Interviewer: The target is a SPOR domain-containing protein from a Cytophagales bacterium: MPTTTGYEYQRGGHPFELRTGHHVVVAVFATYEGAERYTARLNYNGYPAAKFGYLSVREQYYVYISYSADDVGQARTERDRVRRINRDQFSKAWVLSVVDRE

The starting nanobody, numbered sequentially like the target, is: QVQLQESGGGTVQPGGSLKLSCSAAPEFLRSIDFVGWFRQAPGQEREFVAGILLKGGTTYYADSVKGRFTISRDNAMNAVYLQMNSVKAEDTAVYYCAAFKLRSGYSGSDANKYWGQGTQVTVSS

Here is the predicted structure of the unmutated complex.
């Protein structure tokens, strides 16, 4: 069965807020430091472009390895690619979409 | 070398008040978009407490401190303050001031972050 659209959220105004667009998320943390440390580990271990940001509507920090501003299909393709290449870490990678709607 | 200096930590009784200060050179603050307070209790990860956008003055608070803590800025004193009211035992922590140049996403190795050395707040019964 297809997944729901529950992975699409309105962007908040937090200074660490995720940009609008599509993020291939690999981890979620309740704390800034947790997300920062995990991202640093990824940066050091083969994913120098990994970043994290905050989602106000969920009050959590999301670590992502890929970002696409306009093309959810490209994000989904990248999600599927990293799931295949690094099954030990990224078998549960998913696409989080942030939209600029009220 | 030290870009940010925290002060004002100490011991306070539950229900009491304490005011923390984060000061920096005005030249440094002109390059900064956001100043935040973070805290770390023993055995815990560092958590966001409150922050302020230096342009416009918009403030942000963690749910655990909303209504009790107030962040403010004094341009004349080149300082950002955290007024802590109605303090609780769970507020005991080292409090860090941090300055940020905002970017689209943050890396764990991002050099756009500047941390103070921390100031201890202890809420003793």
């Amino acid at each position: 069965m297809p997944t729901t659209t529950g992975y699409e959220y309105q962007r908040g105004g937090h200074p660490f807020e995720l940009r609008t667009g599509h993020h291939v998320v690999v981890a979620v943390f309740a704390t800034y430091e947790g997300a920062e440390r995990y991202t640093a580990r990824l940066n050091y271990n083969g994913y120098p472009a990994a970043k994290f940001g905050y989602l106000s509507v969920r009050e959590q920090y999301y670590v992502y390895i890929s970002y696409s501003a306009d093309d959810v299909g490209q994000a989904r393709t990248e999600r599927d690619r990293v799931r295949r290449i690094n099954r030990d870490q990224f078998s549960k990678a998913w696409v989080l979409s942030v939209v600029d709607r009220e | 070398q030290v870009q940010l200096q925290e002060s004002g930590g100490g011991t306070v009784q539950p229900g009491g008040s304490l005011k923390l200060s984060c000061s920096a050179a005005p030249e440094f603050l002109r390059s900064i978009d956001f100043v935040g307070w973070f805290r770390q209790a023993p055995g815990q990860e560092r958590e966001f407490v409150a922050g302020i956008l230096l342009k416009g003055g918009t403030t942000y608070y963690a749910d655990s401190v909303k209504g009790r803590f107030t962040i403010s800025r004094d341009n004349a004193m080149n300082a950002v303050y955290l007024q802590m009211n109605s303090v609780k035992a769970e507020d005991t922590a080292v409090y860090y001031c941090a300055a940020f140049k905002l970017r689209s996403g943050y890396s764990g190795s991002d050099a756009n972050k500047y941390w103070g050395q921390g100031t201890q707040v202890t809420v003793s019964s």

Designer: All structures and binding effects here are model predictions, so experiments might show something different.

Interviewer: If we make F34L, Y60T and G108V in the binder, do we lose predicted affinity?

Designer: Yes, predicted affinity falls. In the starting binder, F34 in CDR1 rests on target P15 and F16. Y60 in CDR2 lies along target G13 to P15 and hydrogen-bonds to the G13 backbone, while the backbone of G108 in CDR3 bonds to target N43. The design has no reliable pose to show what goes missing, and the start remains the parent sequence.

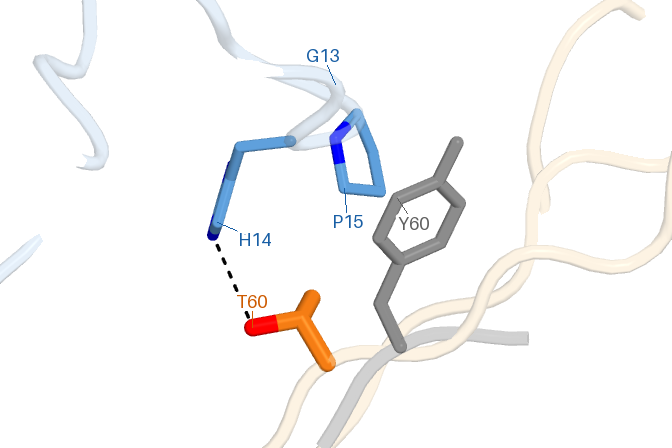
Y60T beside target G13, H14 and P15, with the old side chain gray, the new one orange and target residues blue. In every panel, a dashed line is a polar contact in that particular model; the text goes by what most predictions agree on, which may be fewer bonds.

Interviewer: Do S104W, Y106R and K113T improve the modelled affinity?

Designer: No, modelled affinity drops. In the parent sequence, S104 contacts target R19 and K51, Y106 sits against target F16 and F52, and K113 forms a salt bridge with target E36. The new pose is uncertain, but placing a charge beside aromatic rings and removing a salt bridge could both be costly.

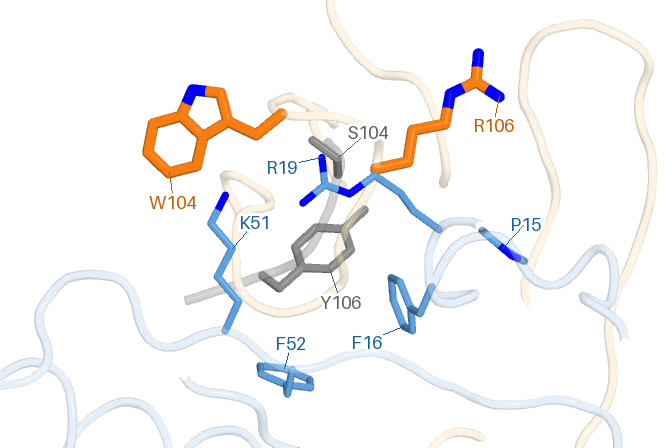
Y106R and S104W overlaid on the earlier pose, near target F16, R19, K51 and F52.

Interviewer: Do Y60D, F100I, S104Y and Y106R favour or disfavour predicted binding?

Designer: They disfavour it in the prediction. Binder F100 normally meets target F16 and Y32, and this design removes its ring along with those of Y60 and Y106. Lost aromatic packing is a plausible cause, though no dependable structure confirms it.

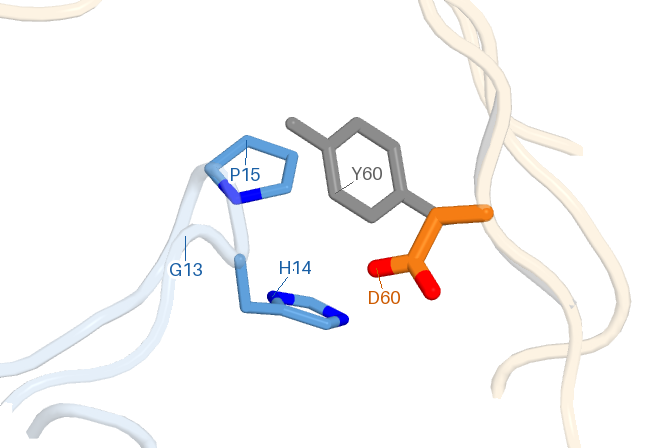
Y60D overlaid on the earlier pose, beside target G13, H14 and P15.

Interviewer: What do F34L and G108V alone do to the computed strength of the complex?

Designer: They strengthen it greatly in the model, and this becomes the parent sequence. L34 keeps the contacts with target P15 and F16, while V108 puts a hydrophobic side chain against target F16 and F52, where glycine has none to offer. The pose shifts: binder F48 reaches target H14 and F16, and binder S109 reaches target K51. Binder L102, S104 and Y106 give up contacts with target P15, K51 and F16, respectively.

Better filling of the aromatic patch probably helps, though the two substitutions share the credit. The first design differs only by Y60T, so threonine is harmful in this background.

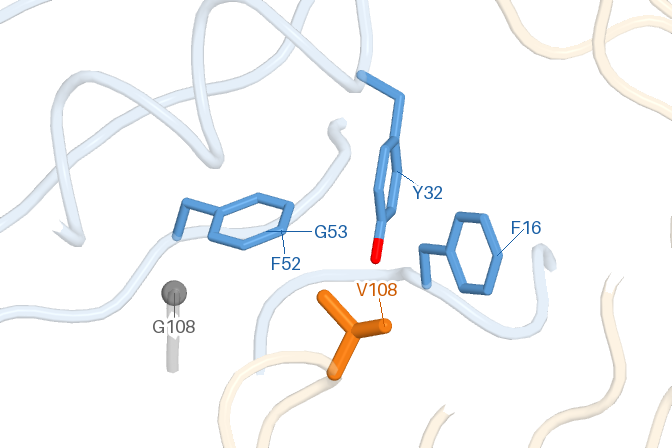
G108V among target F16, Y32, F52 and G53, with the old binder overlaid on the new pose.

Interviewer: Should Y60V and S107D go into the affinity-maturation round?

Designer: No, they are predicted to undermine binding severely. Y60 now rests on target H14 and P15, and S107 on target K51. Valine has less reach than tyrosine, and although aspartate could in principle pair with the lysine, no trustworthy pose emerges.

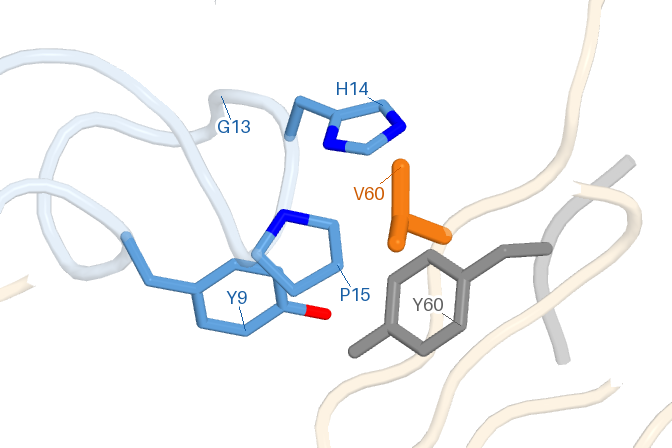
Y60V near target Y9, G13, H14 and P15.

Interviewer: If we make Y106W and S109Q, is affinity expected to suffer?

Designer: Yes, predicted affinity falls sharply. Y106 only grazes target R19, but S109 lies against target K51 and hydrogen-bonds to the target's F52 backbone. Glutamine may be too long for that bond, though the new arrangement is unresolved.

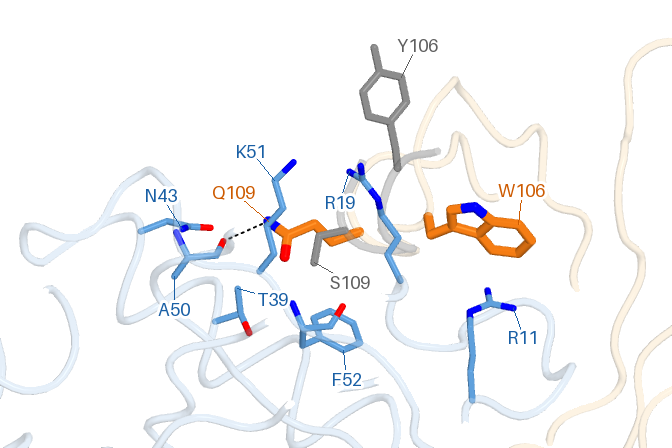
S109Q and Y106W with target R19, N43, K51 and F52.

Interviewer: Tell me whether S104G and V108A improve predicted affinity.

Designer: No, it drops steeply in the model. Binder position 104 makes no lasting contact either way. A108 still touches target F16 and F52 and adds Y32, and binder E45 gains a bond to the backbone of target G34. These contacts don't explain the loss, although alanine may fill the space less fully.

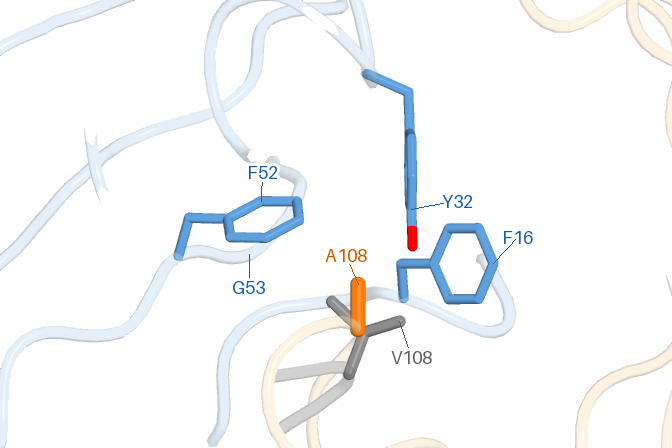
V108A among target F16, Y32, F52 and G53.

Interviewer: Comment on whether L34F, Y60R and G105I favour modelled binding.

Designer: They strongly disfavour modelled binding. L34 and Y60 cover target H14 to F16 in the parent sequence, while G105 brushes target R19. Added bulk or charge may upset that fit, but the pose is too uncertain to tell.

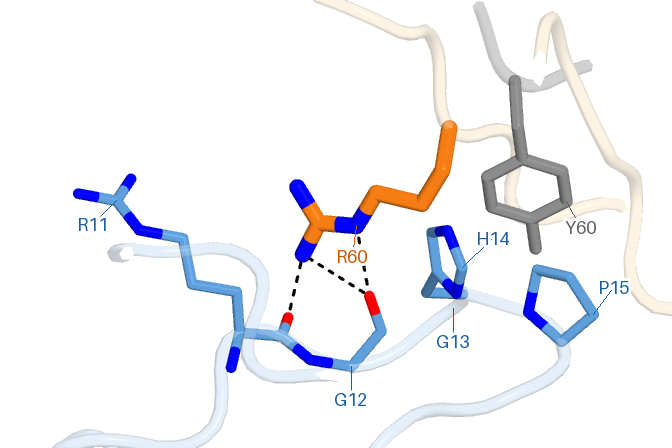
Y60R beside target R11 through P15.

Interviewer: What do L34F and S107N do to the predicted strength of the complex?

Designer: They are predicted to weaken it greatly. Both enlarge a contacting side chain, L34 at target P15 and F16, and S107 at target K51. With no credible pose, crowding is only a guess.

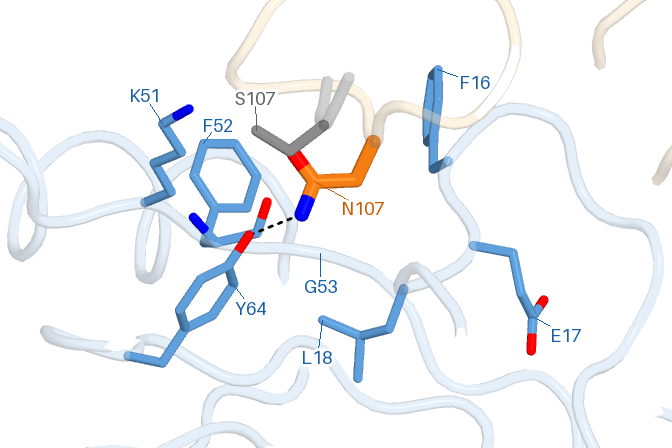
S107N near target F16, K51, F52 and Y64.

Interviewer: Should G56D, Y106S and N112P be carried forward?

Designer: Yes, they are predicted to boost binding, and this becomes the parent sequence. Binder positions 56 and 112 make no steady contact before or after, and S106 skims target R19 as tyrosine does. Elsewhere, binder S107 gains a hydrogen bond to the target's F52 backbone, and binder K113 gains one to target Y32. Proline may steady CDR3, but its effect isn't isolated.

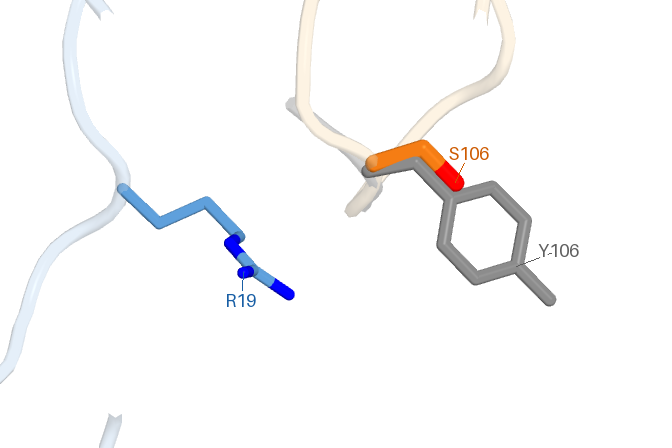
Y106S beside target R19.

Interviewer: If we make S106G, V108A and S109G, do we lose computed affinity?

Designer: Yes, computed affinity falls a long way. A108 keeps target F16 but loses F52. G109 bonds to the target's F52 backbone, yet lacks serine's packing against K51 and F52. Binder S107 and K113 also lose contacts with target K51 and Y32, respectively. G106 stays peripheral, and a new bond from binder G105 to target R19 apparently cannot offset the thinner packing.

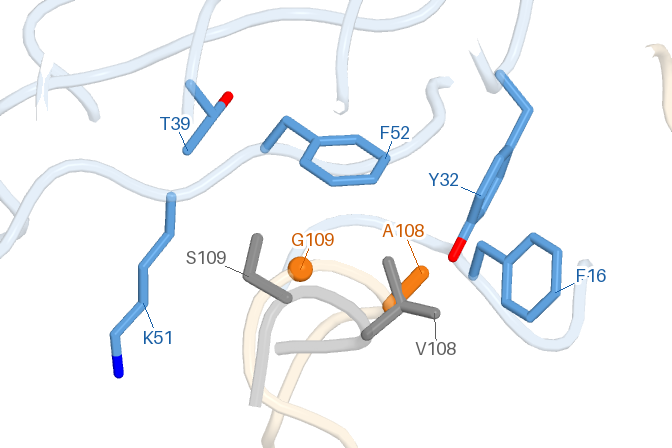
V108A and S109G near target F16, Y32, K51 and F52.

Interviewer: Do V108A and S109G improve predicted affinity when combined with L34F?

Designer: No, predicted affinity drops heavily, and no clear pose forms. A larger residue at binder position 34, beside target P15 and F16, doesn't seem to compensate for trimming the side chains that meet target F52.

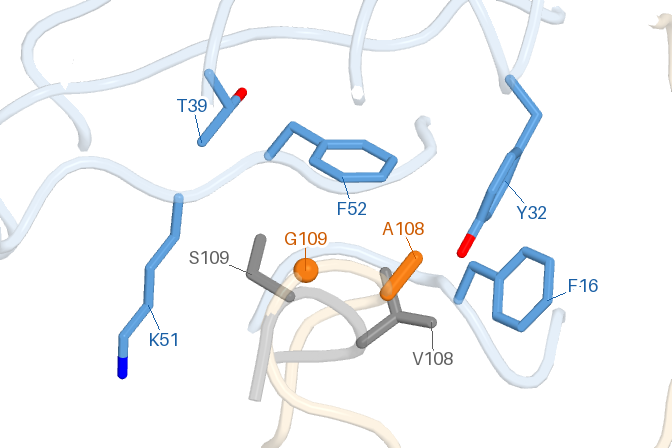
V108A and S109G with target F16, T39, K51 and F52.

Interviewer: Do S106E, V108A and S109G favour or disfavour binding in the model?

Designer: The model strongly disfavours them. Glutamate might suit nearby target R19, but there is no reliable pose to show such a pairing. The recurring loss of V108 and S109 is the likelier problem.

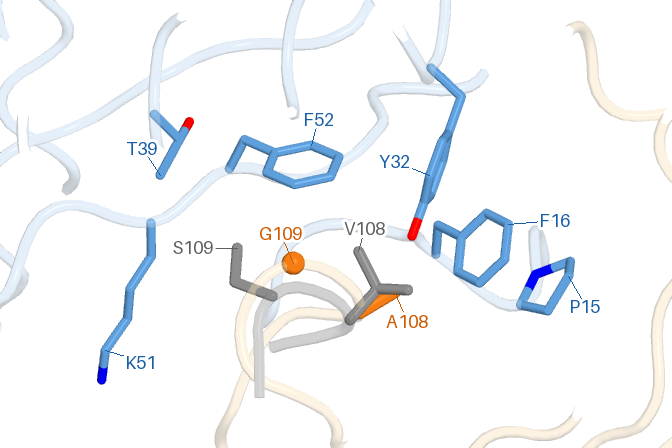
V108A and S109G beside target P15, F16, K51 and F52.

Interviewer: What do Y60W and V108M do to the modelled complex?

Designer: They greatly weaken its predicted binding. Both keep the old contacts, with W60 adding packing and a hydrogen bond at target G13, and M108 adding target Y32. However, binder F100 and K113 both lose their hold on Y32. Methionine may be displacing its neighbours, so extra contacts at one position can mislead.

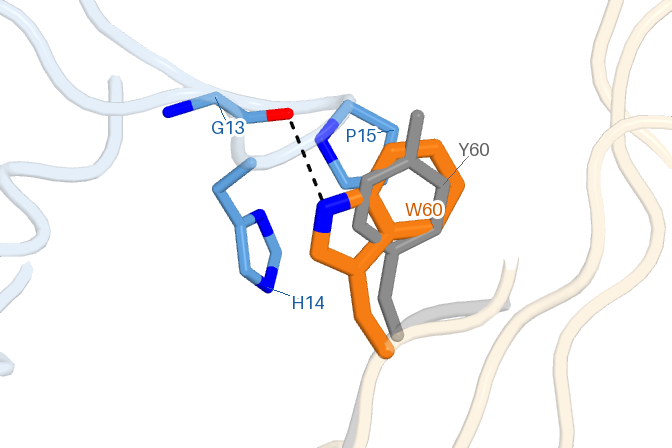
Y60W against target G13, H14 and P15.

Interviewer: Do F100H and G105S belong in the maturation round?

Designer: No, they are expected to undermine binding badly. G105 hardly reaches target R19, whereas F100 sits against target F16 and Y32. The more polar histidine probably suits those rings less well, though the new pose is unclear.

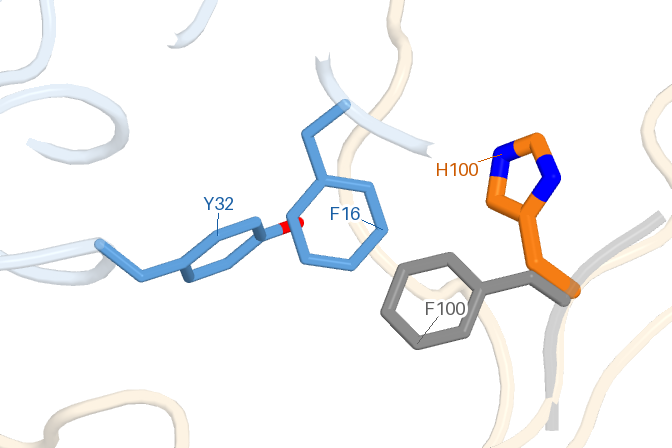
F100H overlaid on the earlier pose, beside target F16 and Y32.

Interviewer: If we make Y60I, G105D and S109G, do we lose predicted affinity?

Designer: Yes, the predicted loss is large. The design removes the ring facing target H14 and P15 and the serine facing target K51 and F52, and it adds a charge near target R19. Without a settled pose, the cause stays open.

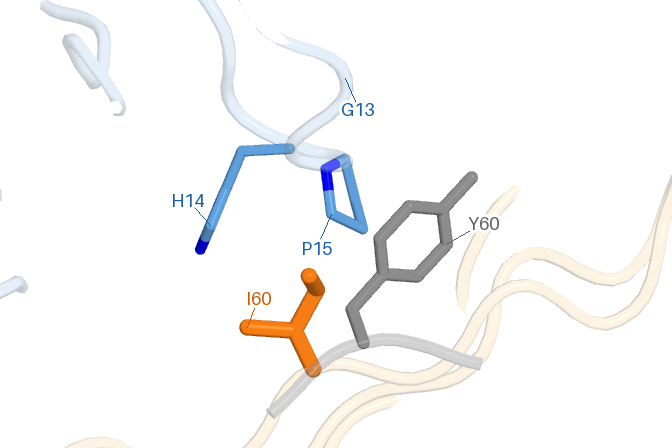
Y60I beside target G13, H14 and P15.

Interviewer: Do L34F, L102E and S109V improve computed affinity?

Designer: No, computed affinity drops sharply. F34 retains target P15 and F16, but E102 loses leucine's faint contact with P15. V109 has no hydroxyl for the target's F52 backbone and makes no steady contact, which may matter most. Binder F48 and S107 also come away from target H14 and K51, respectively.

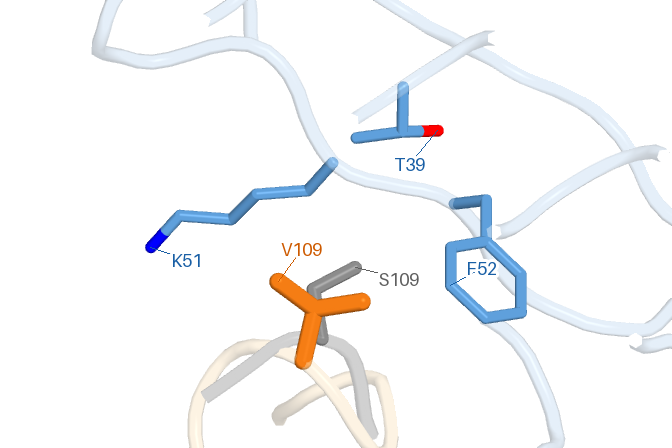
S109V near target T39, K51 and F52.

Interviewer: Comment on whether K55R, Y60T, S104G and G105A favour predicted binding.

Designer: They favour predicted binding, and all four are kept. T60 rests on target H14 and P15 as tyrosine does, while R55, G104 and A105 make no lasting contact. The backbone of binder S106 gains a bond to target R19, and binder S107 loses its bond to target F52. The contacts don't clearly explain the gain, although CDR3 may be reshaped. Y60T hurts in the first design, so either its effect depends on context or the other substitutions outweigh it.

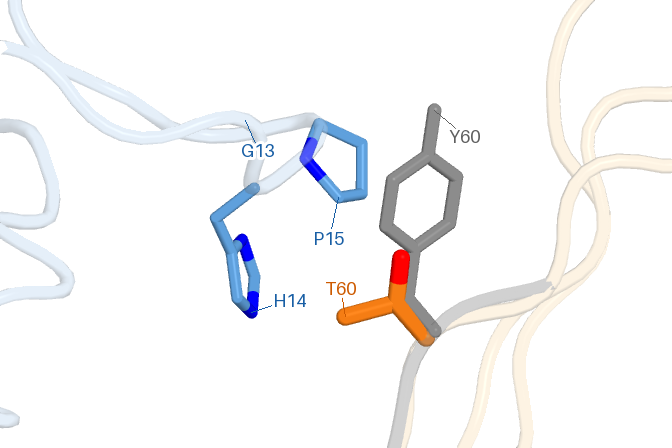
Y60T against target G13, H14 and P15.

Interviewer: Which design is best overall?

Designer: This last one, which has a confidently modelled interface and is predicted to bind far better than the start. It carries F34L, K55R, G56D, Y60T, S104G, G105A, Y106S, G108V and N112P: QVQLQESGGGTVQPGGSLKLSCSAAPEFLRSIDLVGWFRQAPGQEREFVAGILLRDGTTTYADSVKGRFTISRDNAMNAVYLQMNSVKAEDTAVYYCAAFKLRGASSVSDAPKYWGQGTQVTVSS

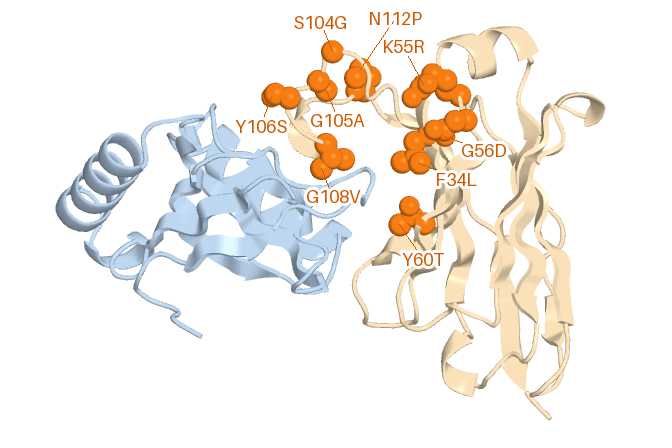
The whole final complex, with the target pale blue, the binder pale orange and side chains that differ from the start as orange spheres.

Interviewer: What does this target want from a binder?

Designer: The predictions favour well-sized hydrophobic side chains over target F16, Y32 and F52. On the binder, that means leucine at 34, valine at 108 and phenylalanine at 100, supported by framework F38, F48 and W115. Binder position 60 covers target H14 and P15 with tyrosine or, in a suitable background, threonine.

Around that core, they favour small polar serines at binder positions 107 and 109, beside target K51 and F52. Binder D110 and K113 form salt bridges with target K51 and E36, respectively, and binder Q40, E45 and R46 engage target T31 and E33, though no design varies those framework residues.

The predictions argue against alanine or methionine at 108, replacing S109 or F100, and restoring F34. Each appears only alongside other substitutions, so these warnings rest on patterns across designs.